The target is a SpoVG family protein from a Clostridia bacterium, possibly a single domain of the full protein.

Target sequence: MQIEVIKLNKVDHQRIKGLATIKVENFGKIAGIRVIQGDNNLYCVPPNQSYKEDGLRRWMNIITFEQSLWRKIQEKILKRYKEIIGDERERAG

Starting binder, a 125-residue nanobody: EVQLQASGGGFVQPGGSLRLSCAASGYTSNIMLIGWFRQAPGKEREFVSAIVIYGGDATYYADSVKGRFTISRDNSKNTVYLQMNSLRAEDTATYYCAPGYNVLGYDDPEEYQYWGQGTQVTVSS

Predicted starting complex, target first:
């Protein structure tokens, strides 16, 4: 199964660093994957939405990937993000 | 649904160590992270640490515990650990673990639910 990062936009925020779209071979495109800064590392969150339950905001993932596929997707997105940051720093220079 | 059980508390002298466990029964598709919180008598529940469990195992720590506490996960079991080193009297509290659903609210107890019973940690000479 081939995974391609087809769009990755940087976001200027303390914790949210990017917004990615992937293409999954023989399936489609998935937008809304966020790049998040943890205390010591970057990771990704799948597309999600909020709703209210008993007056409280709750969250659910729109799609939940199997763990091995999700690790692969994150790895590709984070590699692309680091390349974009590296290229921009070289040009700014 | 998901059932989280915190355990491993006890009495320890200042400078000592304890390892807390948070065991989950079953897997649920919407849990993004497991958080540790603590509550001393007369105080509000306070964030301690969290681990993202949906790939990657990213971690978060309250400033008061950075460098002393380590959160980790046993990949072959549904268990999250909190290793507490260099314990101080102010670490005395009931410690709770709970599933969270919003990584941007990792330190907000309102973003967690299904609070189980806690485990008592007492640090005293």

Both chains are numbered sequentially, without an antibody numbering scheme. The target site spans strand residues such as R34, Y43, V45 and W59, loop residues including R15, I16, D39 and N40, and a helix bearing W70 and Q74. All structures and binding outcomes here come from computation, and none has been measured. Each step is compared with the parent sequence, the best design up to that point.

Step 1, M32Q in CDR1, is computed to be unfavorable. Binder M32 rests against target V45, whereas glutamine only grazes V45 and its neighbors. Binder Y54 and T59 also lose hydrogen bonds to the target backbone, and new contacts elsewhere do not compensate. A polar amide is probably a poorer partner for valine than methionine is.

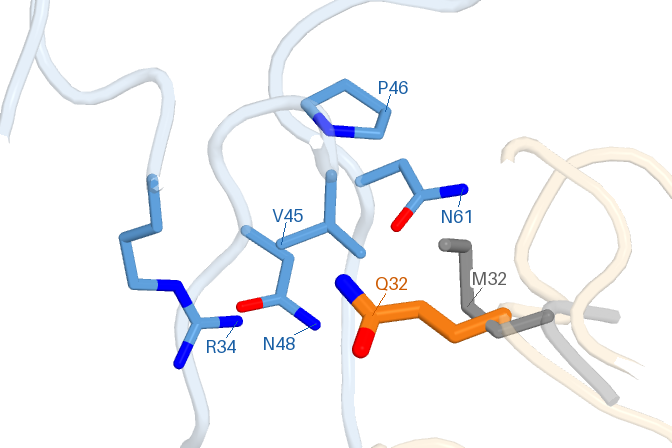
M32Q near target R34, V45, P46, N48 and N61, with the old side chain gray, the new one orange and target residues blue. Dashes in these pictures mark polar contacts in a single prediction; the discussion ignores those that don't recur across predictions.

Step 2, N30Q/Y54V/N102T, is far less likely to bind, by the model, and yields no reliable placement of the nanobody. In the parent sequence, binder N30 touches target M60, N102 touches target W59, and Y54 lies against target P46, T64 and W70 while hydrogen bonding to the F65 backbone. Losing that tyrosine is a plausible cause, although the substitutions are not separated.

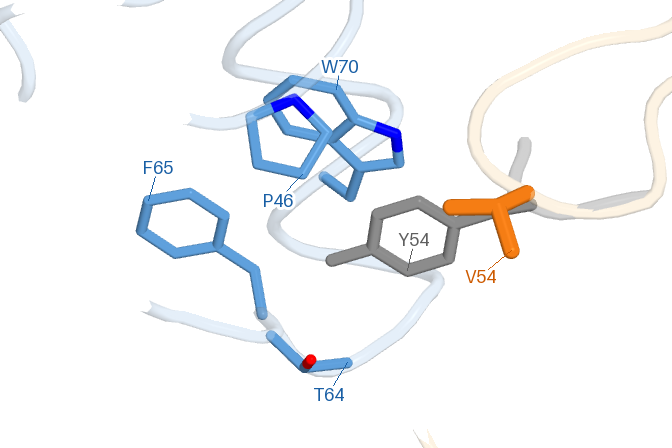
Y54V, laid onto the earlier design's pose, with target P46, T64, F65 and W70.

In step 3, V103M in CDR3 is far inferior by the score. Binder V103 sits against target Y43 and V45, and with methionine the complex can no longer be placed with confidence. Both residues are hydrophobic, which suggests that the longer, more flexible side chain has the wrong shape for this spot.

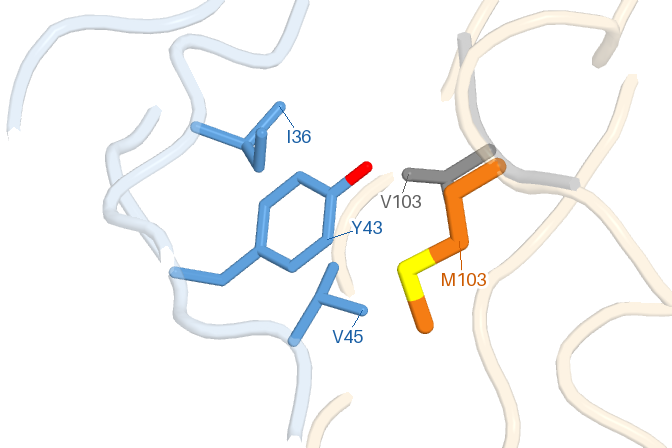
V103M beside target I36, Y43 and V45.

Step 4, M32Q/A58S/E110V, is computed to be unfavorable. Binder Q32 now hydrogen bonds to target N61, and S58 keeps alanine's contact with target Y43 while bonding to N41. Binder position 110 stays at the margin. The V45 contact and the Y54 and T59 hydrogen bonds disappear as in step 1, so the added polar contacts apparently fail to offset M32Q.

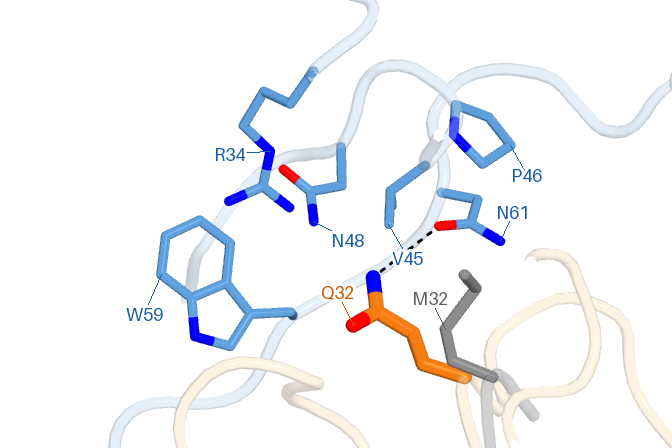
M32Q among target R34, V45, P46, N48, W59 and N61.

Step 5, T59Y/V103P/L104E, is superior by the score and becomes the parent sequence. Binder L104 offered only contact with target I16. Glutamate keeps this, reaches I36, forms a salt bridge with R34 and bonds through its backbone to R15. The compact P103 retains valine's contacts with target Y43 and V45. In CDR2, Y59 preserves the backbone pairing with target D39, adds a backbone bond to N40 and lies against both. Charge pairing and fuller loop coverage may each contribute, but neither is isolated here.

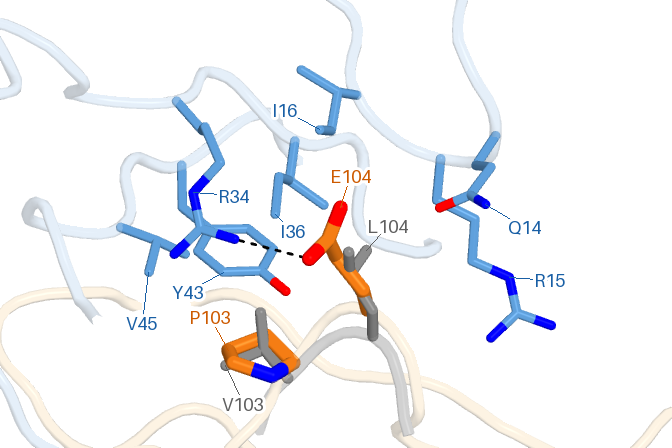
L104E and V103P with target R15, I16, R34, I36, Y43 and V45.

For step 6, Y54N/G55R/Y59R, the model makes binding far less likely and gives no dependable complex. The substitutions remove the binder's aromatic rings next to target W70 and N40, and replace G55, whose backbone bonds to target Q74. An arginine there could crowd the helix or repel target R71, although no single cause can be assigned.

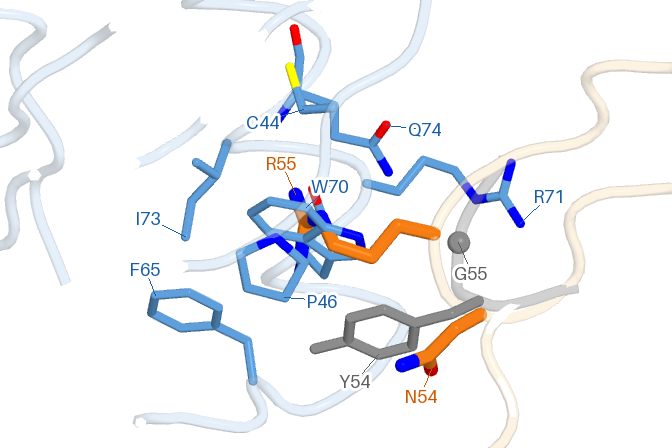
Y54N and G55R, laid onto the earlier design's pose, near target P46, F65, W70, R71 and Q74.

Step 7, Y101K in CDR3, is computed to be favorable and is carried forward. Lysine lies against target W59 as tyrosine did, an arrangement its long aliphatic chain allows. Binder Y60 and Y106 regain contacts with target R15, while Y60 loses those with Q37. This exchange does not clearly explain the gain.

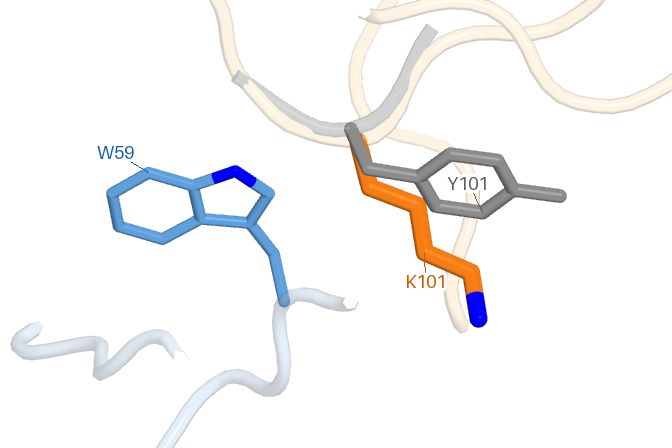
Y101K next to target W59.

Step 8, Y59N, is inferior by the score. Asparagine maintains the backbone pairing with target D39 but loses both the backbone bond to N40 and the close fit against it. The small polar side chain seems to cover this loop less well than tyrosine.

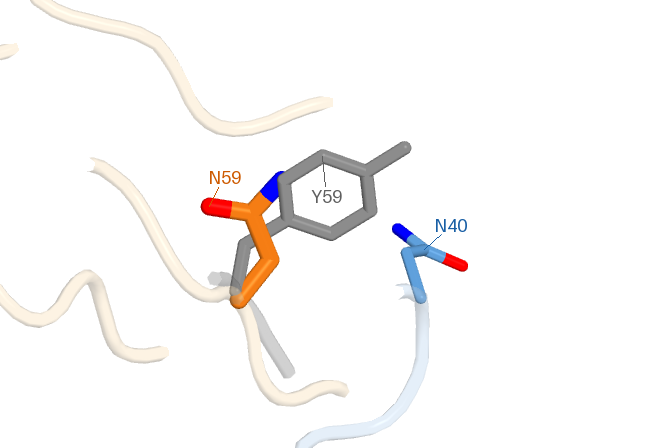
Y59N next to target N40.

With E111G in step 9, the binder is more likely to bind, by the model, and the variant becomes the parent sequence. Glycine gives up the glutamate's hydrogen bond to target W59 and scarcely reaches that residue. Elsewhere, binder N30 bonds to target T64, Y59 settles against D39 and Y60 bonds to the Q37 backbone, at the cost of some R15 contacts. The benefit may be indirect, with a more flexible CDR3 letting the other loops seat differently.

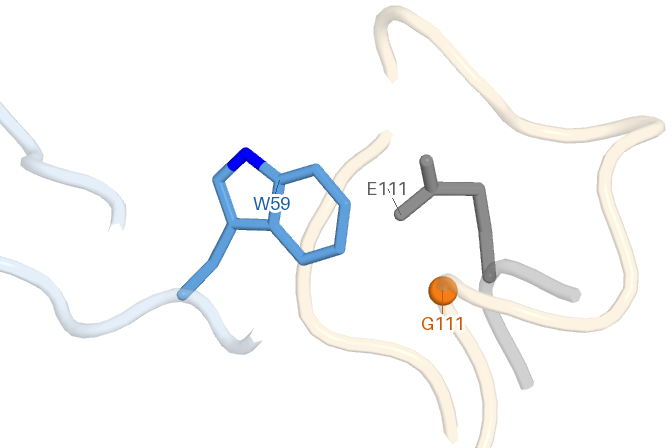
E111G near target W59.

Step 10, I53V/Y54F/P103G, is computed to be unfavorable. Binder position 53 has little contact in either form. F54 still meets target W70 but, lacking a hydroxyl, loses the bond to the F65 backbone, and it moves off P46 and T64. G103 has no side chain to fill the space at target Y43 and V45, and neighboring binder E104 and D107 lose their links to target R15. Either Y54F or P103G could account for the decline.

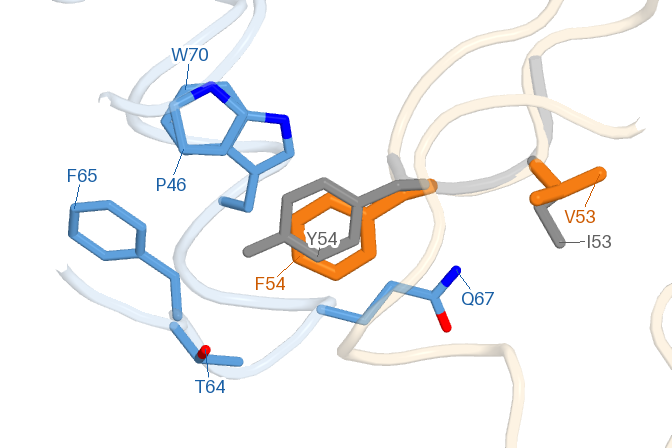
Y54F and I53V with target P46, T64, F65, Q67 and W70.

In step 11, G55L alone is far inferior by the score. The backbone hydrogen bond to target Q74 is lost, and leucine merely brushes R71 and Q74. Binder N30 and Y54 also lose contact with target T64. Glycine probably permits a close approach to the helix, or a CDR2 turn, that a bulky residue cannot.

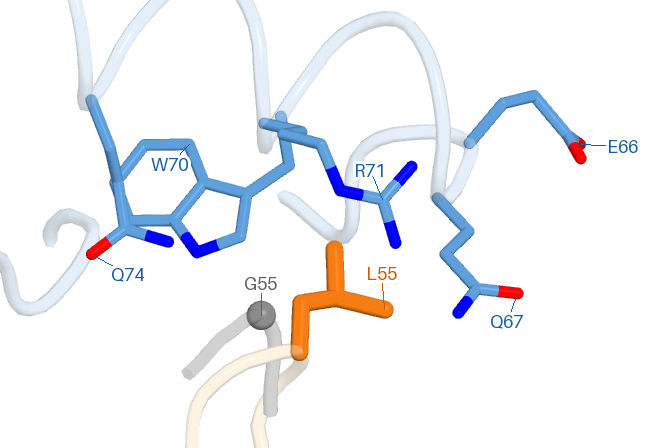
G55L beside target Q67, W70, R71 and Q74.

Step 12, D57S, is computed to be neutral, and the parent sequence stands. Serine makes the same backbone hydrogen bond to target N40 as aspartate, so the charge appears dispensable. Binder N30 and M32 lose their contacts with target T64 and V45 without evident cost.

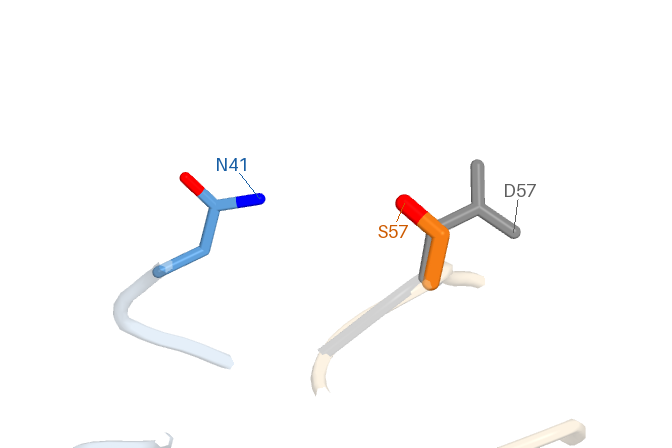
D57S near target N41.

Step 13, D57G/Y59T/E104L, is far less likely to bind, by the model. Binder G57 has no persistent contact with the target, and T59 hydrogen bonds to target N40 but no longer lies against the loop. L104 retains hydrophobic contact with target I16 and I36 while forfeiting the R34 salt bridge and the backbone bond to R15. The large decline may reflect weakening of both regions at once.

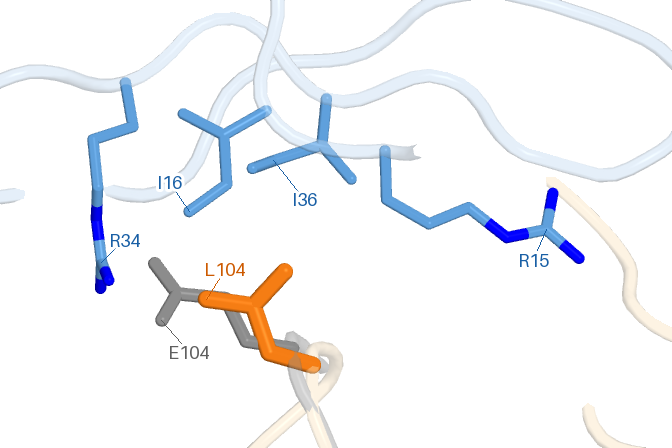
E104L with target R15, I16, R34 and I36.

Step 14 applies Y59T alone, which is inferior by the score, though less severely than the preceding combination. Threonine's hydrogen bond to target N40 apparently does not replace tyrosine's coverage of D39 and N40. Binder D57 and Y60 also lose their bonds to target N40 and Q37. The comparison suggests that D57G, E104L or both add to the loss in step 13.

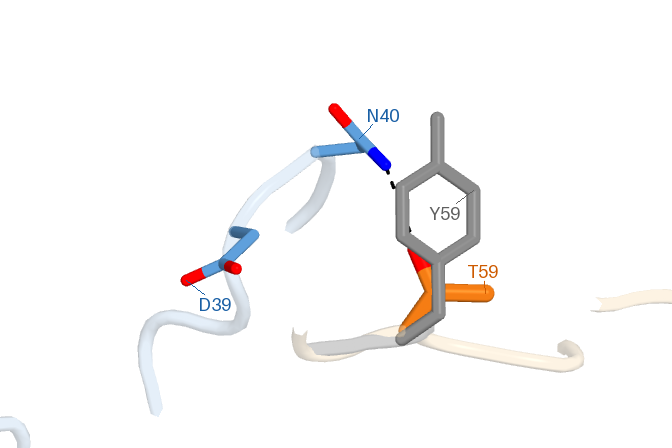
Y59T beside target D39 and N40.

Step 15, the reversion K101Y, leaves the score essentially unchanged, and lysine is retained. Tyrosine only skims target N48 and W59, and binder E104 loses contact with target I36. The advantage of lysine in step 7 thus seems to depend on context, since it is not evident once G111 is present.

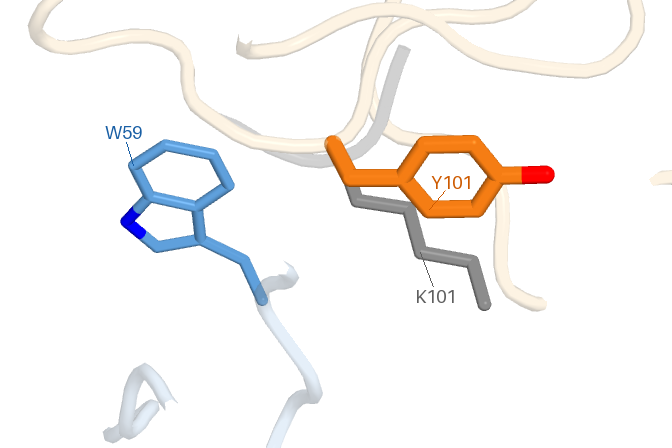
K101Y next to target W59.

In step 16, Y59V is about as likely to bind as the parent sequence, by the model, and is not adopted. Valine keeps the backbone pairing with target D39 and still rests against N40, although the backbone bond to N40 is lost. Its contrast with the similarly sized threonine suggests that nonpolar contact matters here and that a ring is optional.

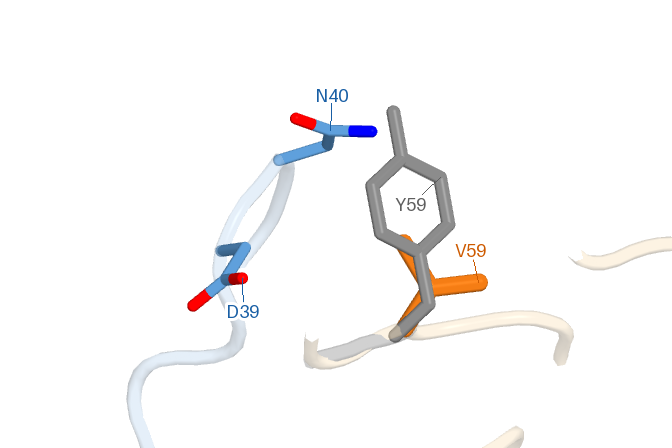
Y59V beside target D39 and N40.

Step 17, E110D, is computed to be neutral and is not carried forward. Binder E110 lies along target R57 and bonds to its backbone, while the shorter aspartate hardly reaches R57 or W59. These peripheral contacts appear to contribute little.

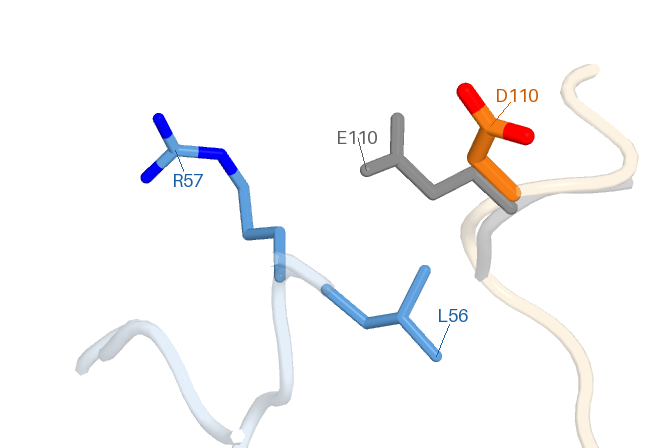
E110D near target L56 and R57.

Step 18, Y59H, is comparable by the score, so tyrosine remains. Histidine preserves the backbone bonds to target D39 and N40, lies against N40 and adds a side-chain hydrogen bond to it. Polarity therefore seems acceptable at binder position 59 provided the side chain still fits closely against N40.

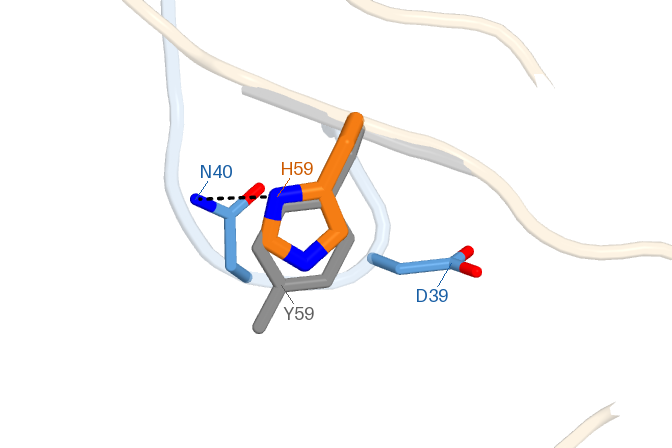
Y59H beside target D39 and N40.

The best design overall is that of step 9, which carries T59Y/Y101K/V103P/L104E/E111G. It is far superior to the starting binder by the score, and its interface is predicted with confidence.

Final sequence: EVQLQASGGGFVQPGGSLRLSCAASGYTSNIMLIGWFRQAPGKEREFVSAIVIYGGDAYYYADSVKGRFTISRDNSKNTVYLQMNSLRAEDTATYYCAPGKNPEGYDDPEGYQYWGQGTQVTVSS

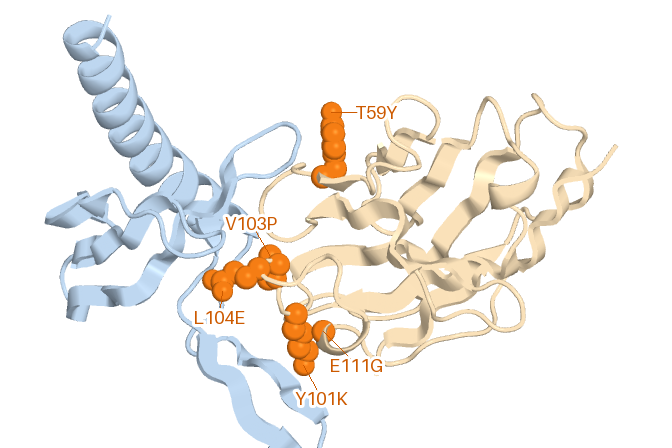
The final complex, with the target pale blue, the binder pale orange and side chains that differ from the start as orange spheres.

Against this target, the predictions favor compact nonpolar contact with Y43 and V45, supplied by proline or valine at binder position 103 and supported by M32, V52, A58 and Y60. Near the target helix they favor binder Y54, whose ring meets W70 and whose hydroxyl reaches the F65 backbone, followed by G55. The support for Y54 comes only from combined substitutions.

At the target's D39 and N40 loop, they favor backbone pairing and a side chain at binder position 59 that rests against N40, such as tyrosine, histidine or valine. The basic patch at target R15 and R34 is matched by binder D107 and E104, although the glutamate is never varied alone. Binder positions 57, 101 and 110 tolerate the single exchanges tried on the best design, and position 111 favors glycine over glutamate.

The substitutions to avoid, according to the model, are methionine at binder position 103, bulk at 55, glutamine at 32, and asparagine or threonine at 59. An added hydrogen bond does not reliably make up for lost close contact.